# Substitutions in a minibinder against a YafQ family toxin

The target was a YafQ family toxin from a type II toxin-antitoxin system of Cupriavidus.

Target sequence: MRMIEPTSQFRRDYKRELKGPYRLALQGQENELSAIIELLACDEALPARCRDHGLGGALRDCRDCHVRPDLLLIYRKPDAGTLQLIRLGSHSELGF

Starting minibinder: NVEKEKKELEKDLKALKRFVEKMRKKGKLTKAQEELVEVVEEQVENLLENAKGDDEEDELMFLLSRRFVKRVMKKILQ

Computed backbone of the complex, before any changes:
Amino acid sequence: MRMIEPTSQFRRDYKRELKGPYRLALQGQENELSAIIELLACDEALPARCRDHGLGGALRDCRDCHVRPDLLLIYRKPDAGTLQLIRLGSHSELGF
Amino acid sequence: NVEKEKKELEKDLKALKRFVEKMRKKGKLTKAQEELVEVVEEQVENLLENAKGDDEEDELMFLLSRRFVKRVMKKILQ
Repeated sequence: MRMIEPTSQFRRDYKRELKGPYRLALQGQENELSAIIELLACDEALPARCRDHGLGGALRDCRDCHVRPDLLLIYRKPDAGTLQLIRLGSHSELGF
Repeated sequence: NVEKEKKELEKDLKALKRFVEKMRKKGKLTKAQEELVEVVEEQVENLLENAKGDDEEDELMFLLSRRFVKRVMKKILQ
């Protein structure tokens, strides 16, 4: 299981999204965000609906998966023991 | 609710430690399971020691840690 490392920007994104339209995906012990992060930390496959995929350009070492259709988790695995949480937000919020 | 999640995580960590000790005495832990337990316990203990418990960003880490504790226990029971 990987160590979870939220970035400062992810922490700000998370705090924002707790007050946003997708807050239910973030609330409770078995919320959708926590479930996806658990799978990622354990190197288990995400459900197809998450449309997990690699990013290009400046973000080519990062991946994008969908917690909800318009709620994206941007993450990377910089080594065998680490899961970094980079961004959390809508396509519009993240500039996609 | 951050303070509540912190207290629940403390309770879950204690339950994990008792469960692991029981399984260790029975000789029921593989090397891979021992390594998984060590990673989860260390991550949870570091979080509990260093987190203020009054910050919304810490709430996510508490919730995740509780999920990992439950996962480890399930893996050992299988």

All structures here were predicted, and every verdict on binding was computed from them rather than measured.

## The third helix and the target's Glu38

The first variant carried R71H, in the binder's third helix, and its predicted binding was on par with that of the starting design. Arg71 had formed salt bridges with the target's Glu38 and Glu44 and rested against Cys42. Histidine kept Cys42 and reached Met1 but gave up the charge pairing, which was apparently dispensable. The starting design remained the running best.

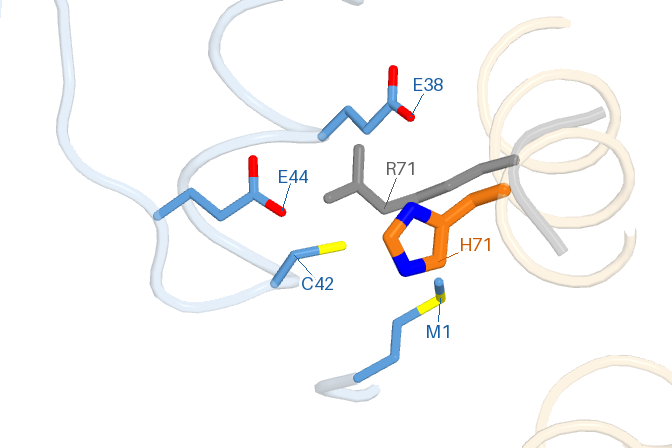
R71H beside the target's Met1, Glu38, Cys42 and Glu44, with the old side chain in gray, the new one in orange and target residues in blue. These views use one predicted model apiece and draw its polar contacts as dashes; some don't hold up in repeat predictions, and the text doesn't count them.

## The leucines of the third helix

With L64A, predicted binding fell sharply. The binder's Leu64 had lain against Ser34 and Ile37 on a target helix, and the alanine variant could not be placed reliably on the target. A lone methyl group probably left too much of that space empty.

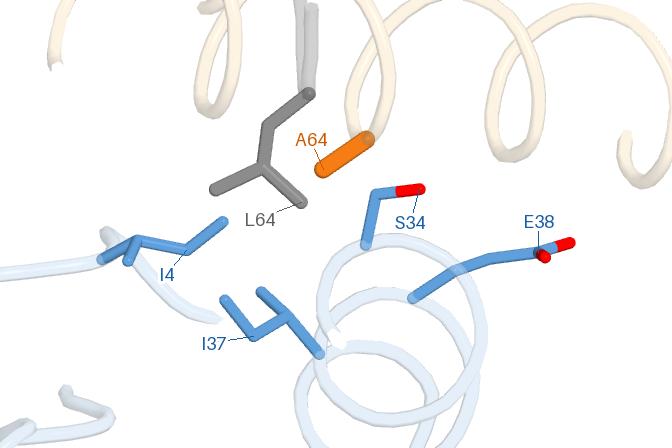
L64A with the target's Ile4, Ser34, Ile37 and Glu38.

After L60N, modelled binding was greatly reduced. Leu60, a turn earlier on the same binder helix, had nestled among the target's Phe10, Tyr14 and Leu33. No dependable complex emerged with asparagine. Its amide likely suited this oily patch poorly, since burying a polar group is costly without hydrogen-bond partners.

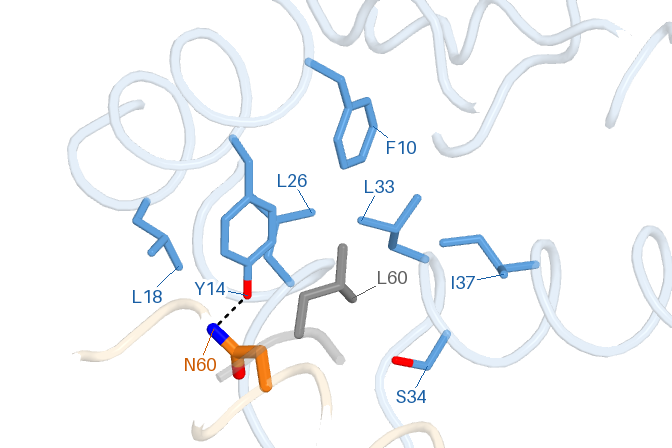
L60N among the target's Phe10, Tyr14, Leu33 and Ile37.

The L64Y variant was predicted to bind far more weakly than the running best, and its position on the target was uncertain. Tyrosine offers more bulk than leucine, but its rigid ring and polar hydroxyl may have been hard to fit against the target's Ser34 and Ile37.

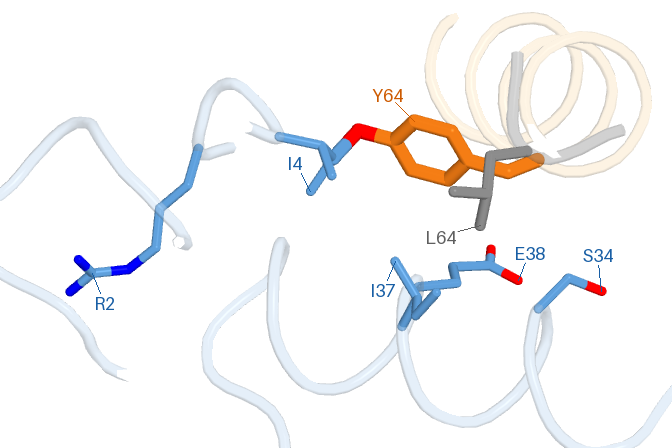
L64Y near the target's Ile4, Ser34, Ile37 and Glu38.

## From the Gln29 loop to the target's N-terminus

In the presence of R66Y, computed binding was much diminished. The binder's Arg66 had leaned on Gln29, in a target loop, and hydrogen-bonded to it. Tyrosine gave no trustworthy model of the complex, leaving the cause unclear.

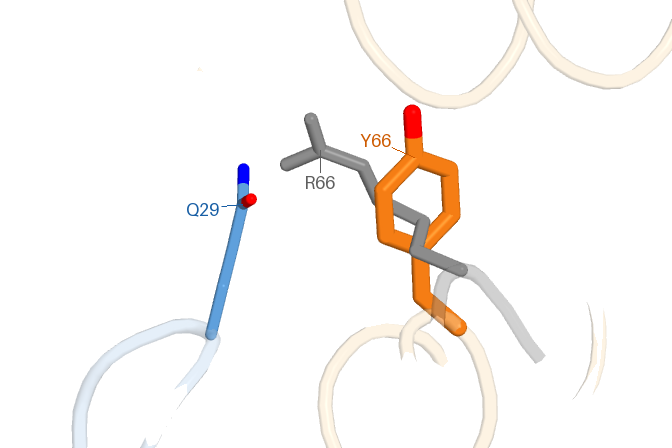
R66Y next to the target's Gln29.

R67N left predicted binding essentially unchanged. Arg67 had stretched across the target's Ser34, Ala35 and Glu38, making a salt bridge to Glu38 and a hydrogen bond to the Gln29 backbone. Asparagine held only Glu38, through packing and a hydrogen bond, and the binder's Arg66 no longer leaned on Gln29. Gains elsewhere may have compensated: the binder's Leu36 met the target's Met1, and its Gln43 hydrogen-bonded to the backbone of the target's Ile4. The substitution was not kept.

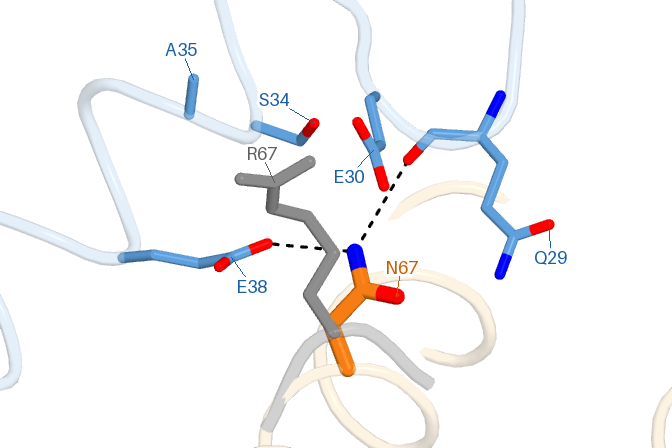
R67N with the target's Gln29, Ser34, Ala35 and Glu38.

For F68K, predicted binding was far below that of the running best. The binder's Phe68 had covered the target's Met1, Ile4, Glu38 and Ala41, and the lysine variant found no clear way to sit. Despite the nearby glutamate, this surface is mostly nonpolar and probably accommodated a charge badly.

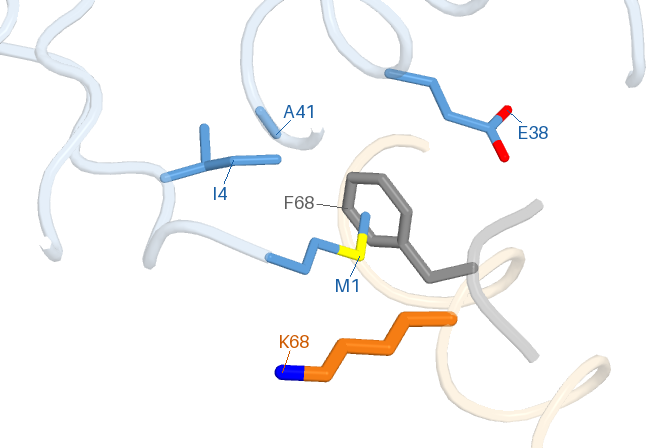
F68K facing the target's Met1, Ile4, Glu38 and Ala41.

With R67T, modelled binding dropped steeply. Threonine preserved the hydrogen bond to the target's Gln29 backbone but lost Ser34, Ala35 and Glu38, while the binder's Leu60 slipped off the target's Leu33. New contacts from the binder's Leu36 to Met1 and its Lys75 to Glu44 did not make up the difference. Both arginine and asparagine had engaged Glu38, suggesting that this was the more valuable partner for position 67.

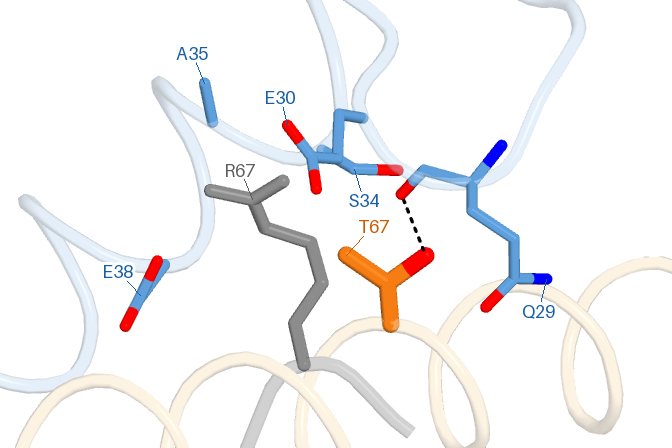
R67T with the target's Gln29, Ser34, Ala35 and Glu38.

Predicted binding after L64K was greatly reduced, and no credible bound arrangement was found. Lysine has a hydrocarbon stem, but it likely brought its charged tip into the snug space where leucine had met the target's Ser34 and Ile37.

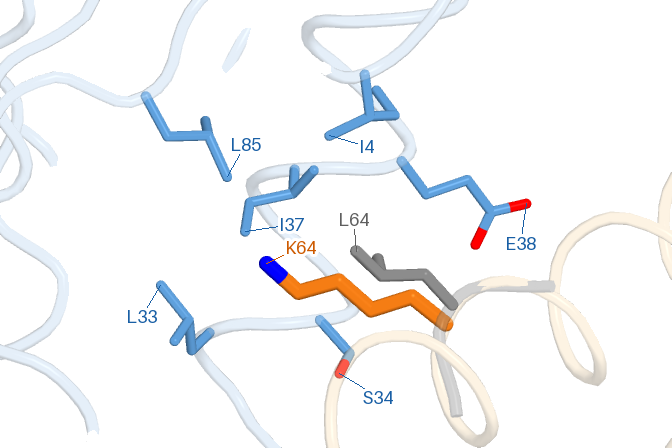
L64K laid onto the earlier design's pose, near the target's Ile4, Leu33, Ser34, Ile37 and Glu38.

The R66N variant was expected to bind much more weakly than the running best. Asparagine can form hydrogen bonds, but the modelled complex was too uncertain to show whether it could replace arginine at the target's Gln29.

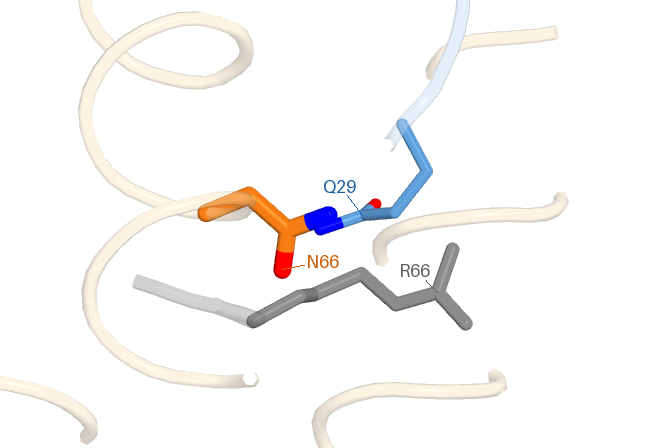
R66N laid onto the earlier design's pose, beside the target's Gln29.

In the presence of R66E, predicted binding appeared unaffected, and the starting design stayed in place. Glutamate made no lasting contact with the target. The binder's Arg67 also lost its hydrogen bond to the Gln29 backbone, while its Val39 picked up the target's Met1. Arg66's hold on Gln29 therefore seemed optional, and its loss alone cannot explain the tyrosine and asparagine results. Arginine and glutamate both favor helices more than those residues do, which is one possible explanation.

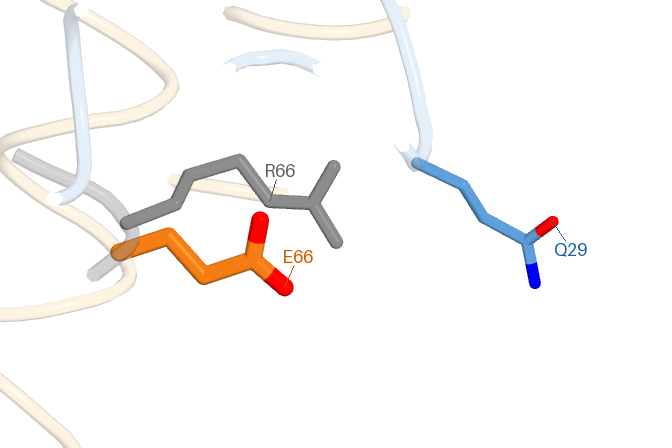
R66E beside the target's Gln29.

## Along the third helix, from Glu57 to position 68

After L64R, computed binding was far lower, with no convincing placement of the binder. As with lysine, a long, charged side chain probably could not substitute for leucine's compact fit against the target's Ser34 and Ile37.

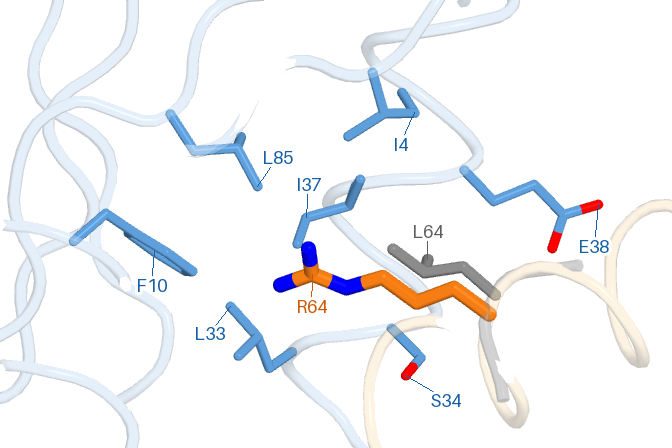
L64R laid onto the earlier design's pose, near the target's Ile4, Phe10, Ser34, Ile37 and Glu38.

The E57D variant was predicted to bind far less well than the running best. Glu57 had lain along the target's Arg11, which also formed a salt bridge with the binder's Asp58. Aspartate preserved the charge, yet the complex could no longer be modelled with confidence. Being one methylene shorter and less suited to a helix may both have counted against it.

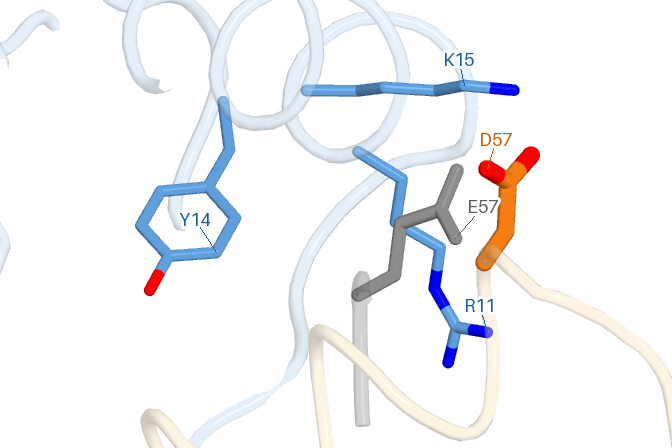
E57D with the target's Arg11, Tyr14 and Lys15.

With F68L, predicted binding was greatly enhanced, and this variant became the running best. Leucine kept the target's Met1 and Glu38 but gave up Ile4 and Ala41, and the binder's Arg67 stopped packing against Glu38. On the binder's second helix, Val39 now reached Met1, and Gln43 hydrogen-bonded to the Ile4 backbone. A smaller side chain that was still hydrophobic may have let that helix settle against the target's N-terminal stretch. Each of those new contacts had already appeared in a variant with no gain, however, so they are at most a partial explanation.

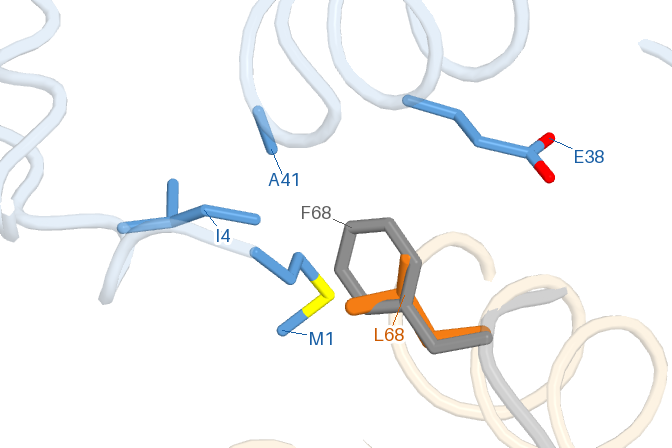
F68L facing the target's Met1, Ile4, Glu38 and Ala41.

## The second helix and the face around Ile37 and Glu38

Adding N46Y to the F68L design reduced predicted binding. Asn46, on the binder's second helix, had only grazed the target's Met3. The larger tyrosine established no consistent contact, and the binder's distant Arg66 lost its hydrogen bond to Gln29. The ring may have nudged the binder out of position, though these contacts do not settle the cause.

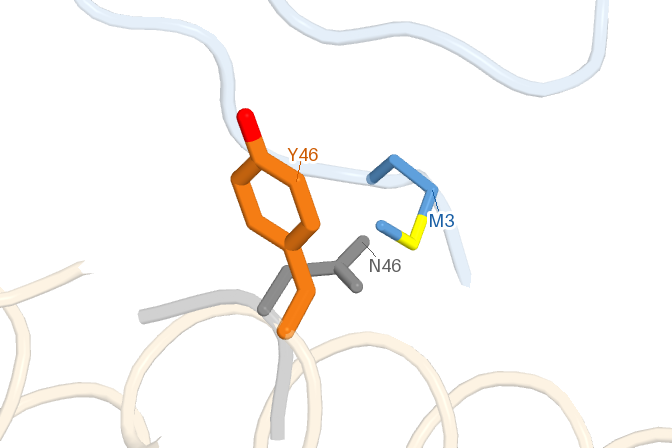
N46Y near the target's Met3.

The L64F variant's modelled binding was far weaker than that of the running best. In the F68L design, Leu64 touched the target's Ile4, Ser34, Ile37 and Glu38. Phenylalanine traded Ser34 for Ala41, and the binder's Val39 lost Met1. Together with the tyrosine result, this suggested that an aromatic ring was the wrong shape here, even without a hydroxyl.

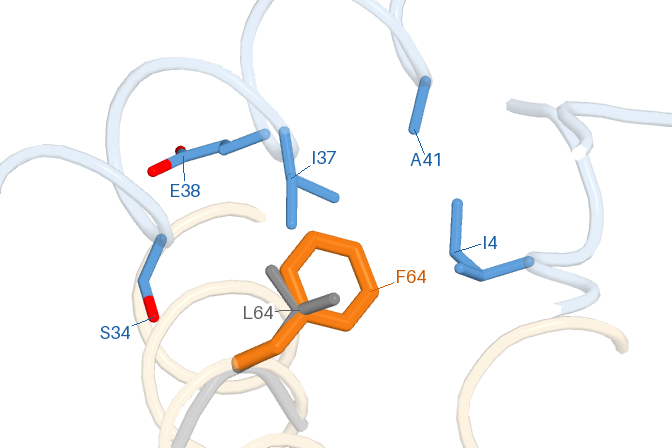
L64F with the target's Ile4, Ser34, Ile37, Glu38 and Ala41.

In the presence of R71N, predicted binding improved, making F68L+R71N the running best. Arginine's salt bridges to the target's Glu38 and Glu44 and its contact with Cys42 gave way to a hydrogen bond from asparagine to Glu38. The binder's Val40 also left Met1. Exposed salt bridges often contribute little, and a short amide has less flexibility to lose on binding. That could explain the gain, and would fit the earlier tie with histidine, which shed the salt bridges without forming this hydrogen bond.

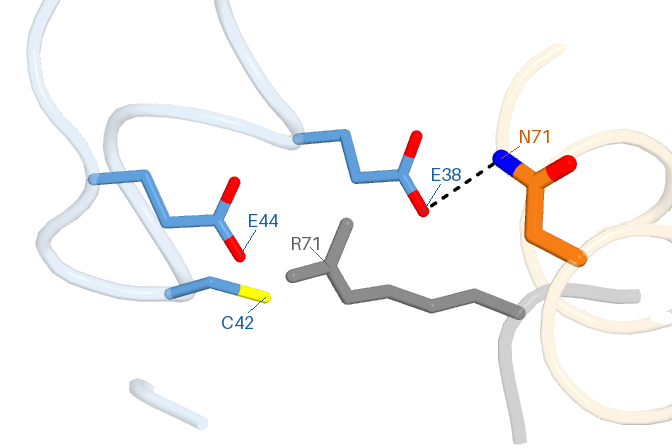
R71N beside the target's Glu38, Cys42 and Glu44.

Computed binding after L64M was lower than that of F68L+R71N. Methionine kept leucine's contacts with the target's Ser34 and Ile37 and added Ile4 and Glu38. The binder's Val40 and Met61 also gained Met1 and Ile4, respectively. However, its Gln43 lost Met1 and a hydrogen bond to the Arg2 backbone, and its Asn46 lost Met3. The longer side chain seemed to gain local contact at the second helix's expense.

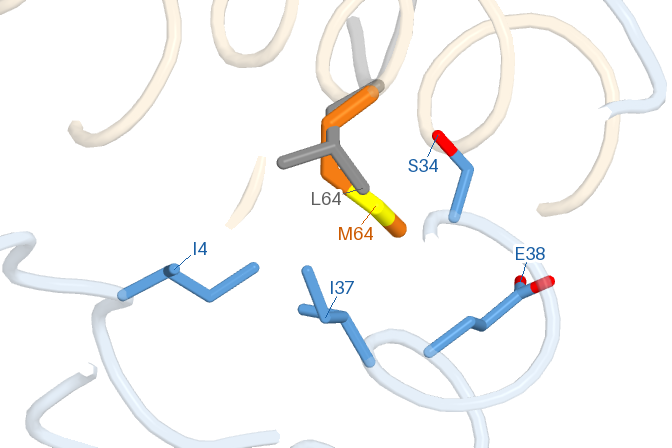
L64M with the target's Ile4, Ser34, Ile37 and Glu38.

The L64I variant was also predicted to bind more weakly than the running best. Isoleucine touched the target's Ser34 and Ile37 just as leucine had. The binder's Leu36 and Val40 gained Met1, and its Glu56 gained Leu18, but its Gln43 lost Met1, Ile4 and the hydrogen bond to the Arg2 backbone. Branching closer to the main chain may have shifted the binder enough to loosen that hold.

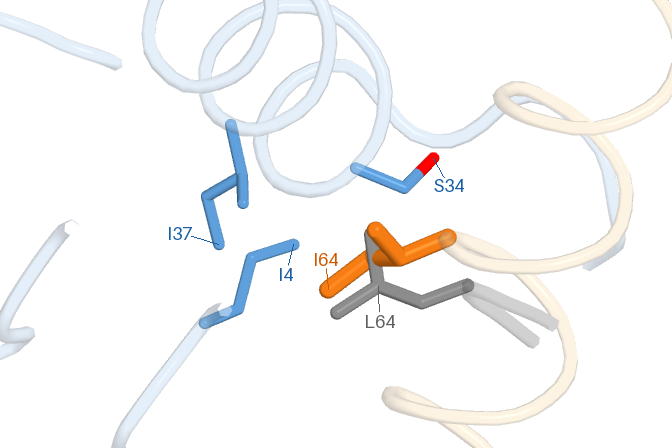
L64I with the target's Ile4, Ser34 and Ile37.

## What the target asks of a binder

The best design overall was F68L+R71N, with a confidently modelled interface and far stronger predicted binding than the starting design.

Final sequence: NVEKEKKELEKDLKALKRFVEKMRKKGKLTKAQEELVEVVEEQVENLLENAKGDDEEDELMFLLSRRLVKNVMKKILQ

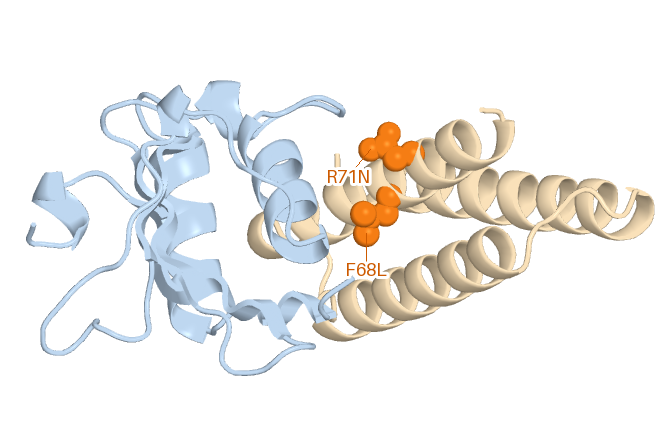
The final complex, with the target in pale blue, the binder in pale orange and the side chains that differ from the start as orange spheres.

The predictions favor a row of leucines on the binder's third helix: Leu60 against the target's Phe10, Tyr14, Leu33 and Ile37, Leu64 against Ser34 and Ile37, and Leu68 against Met1 and Glu38. Position 64 looked especially exacting. Methionine and isoleucine cost something, while small, aromatic and positively charged replacements cost a great deal. At 68, leucine did better than phenylalanine.

Around that core, the models favor the binder's Glu57 and Asp58 facing the target's Arg11, and side chains that engage the target's Glu38: arginine or asparagine at 67, and asparagine at 71. Position 66 accepted arginine or glutamate. On the second helix, Gln43 and Asn46 hydrogen-bonded to the target's N-terminal backbone in the final model, and variants that loosened this hold were predicted to bind less well.

Beyond leaving Leu64 intact, the predictions advise against asparagine at 60, lysine at 68, aspartate at 57, threonine at 67, tyrosine or asparagine at 66, and tyrosine at 46.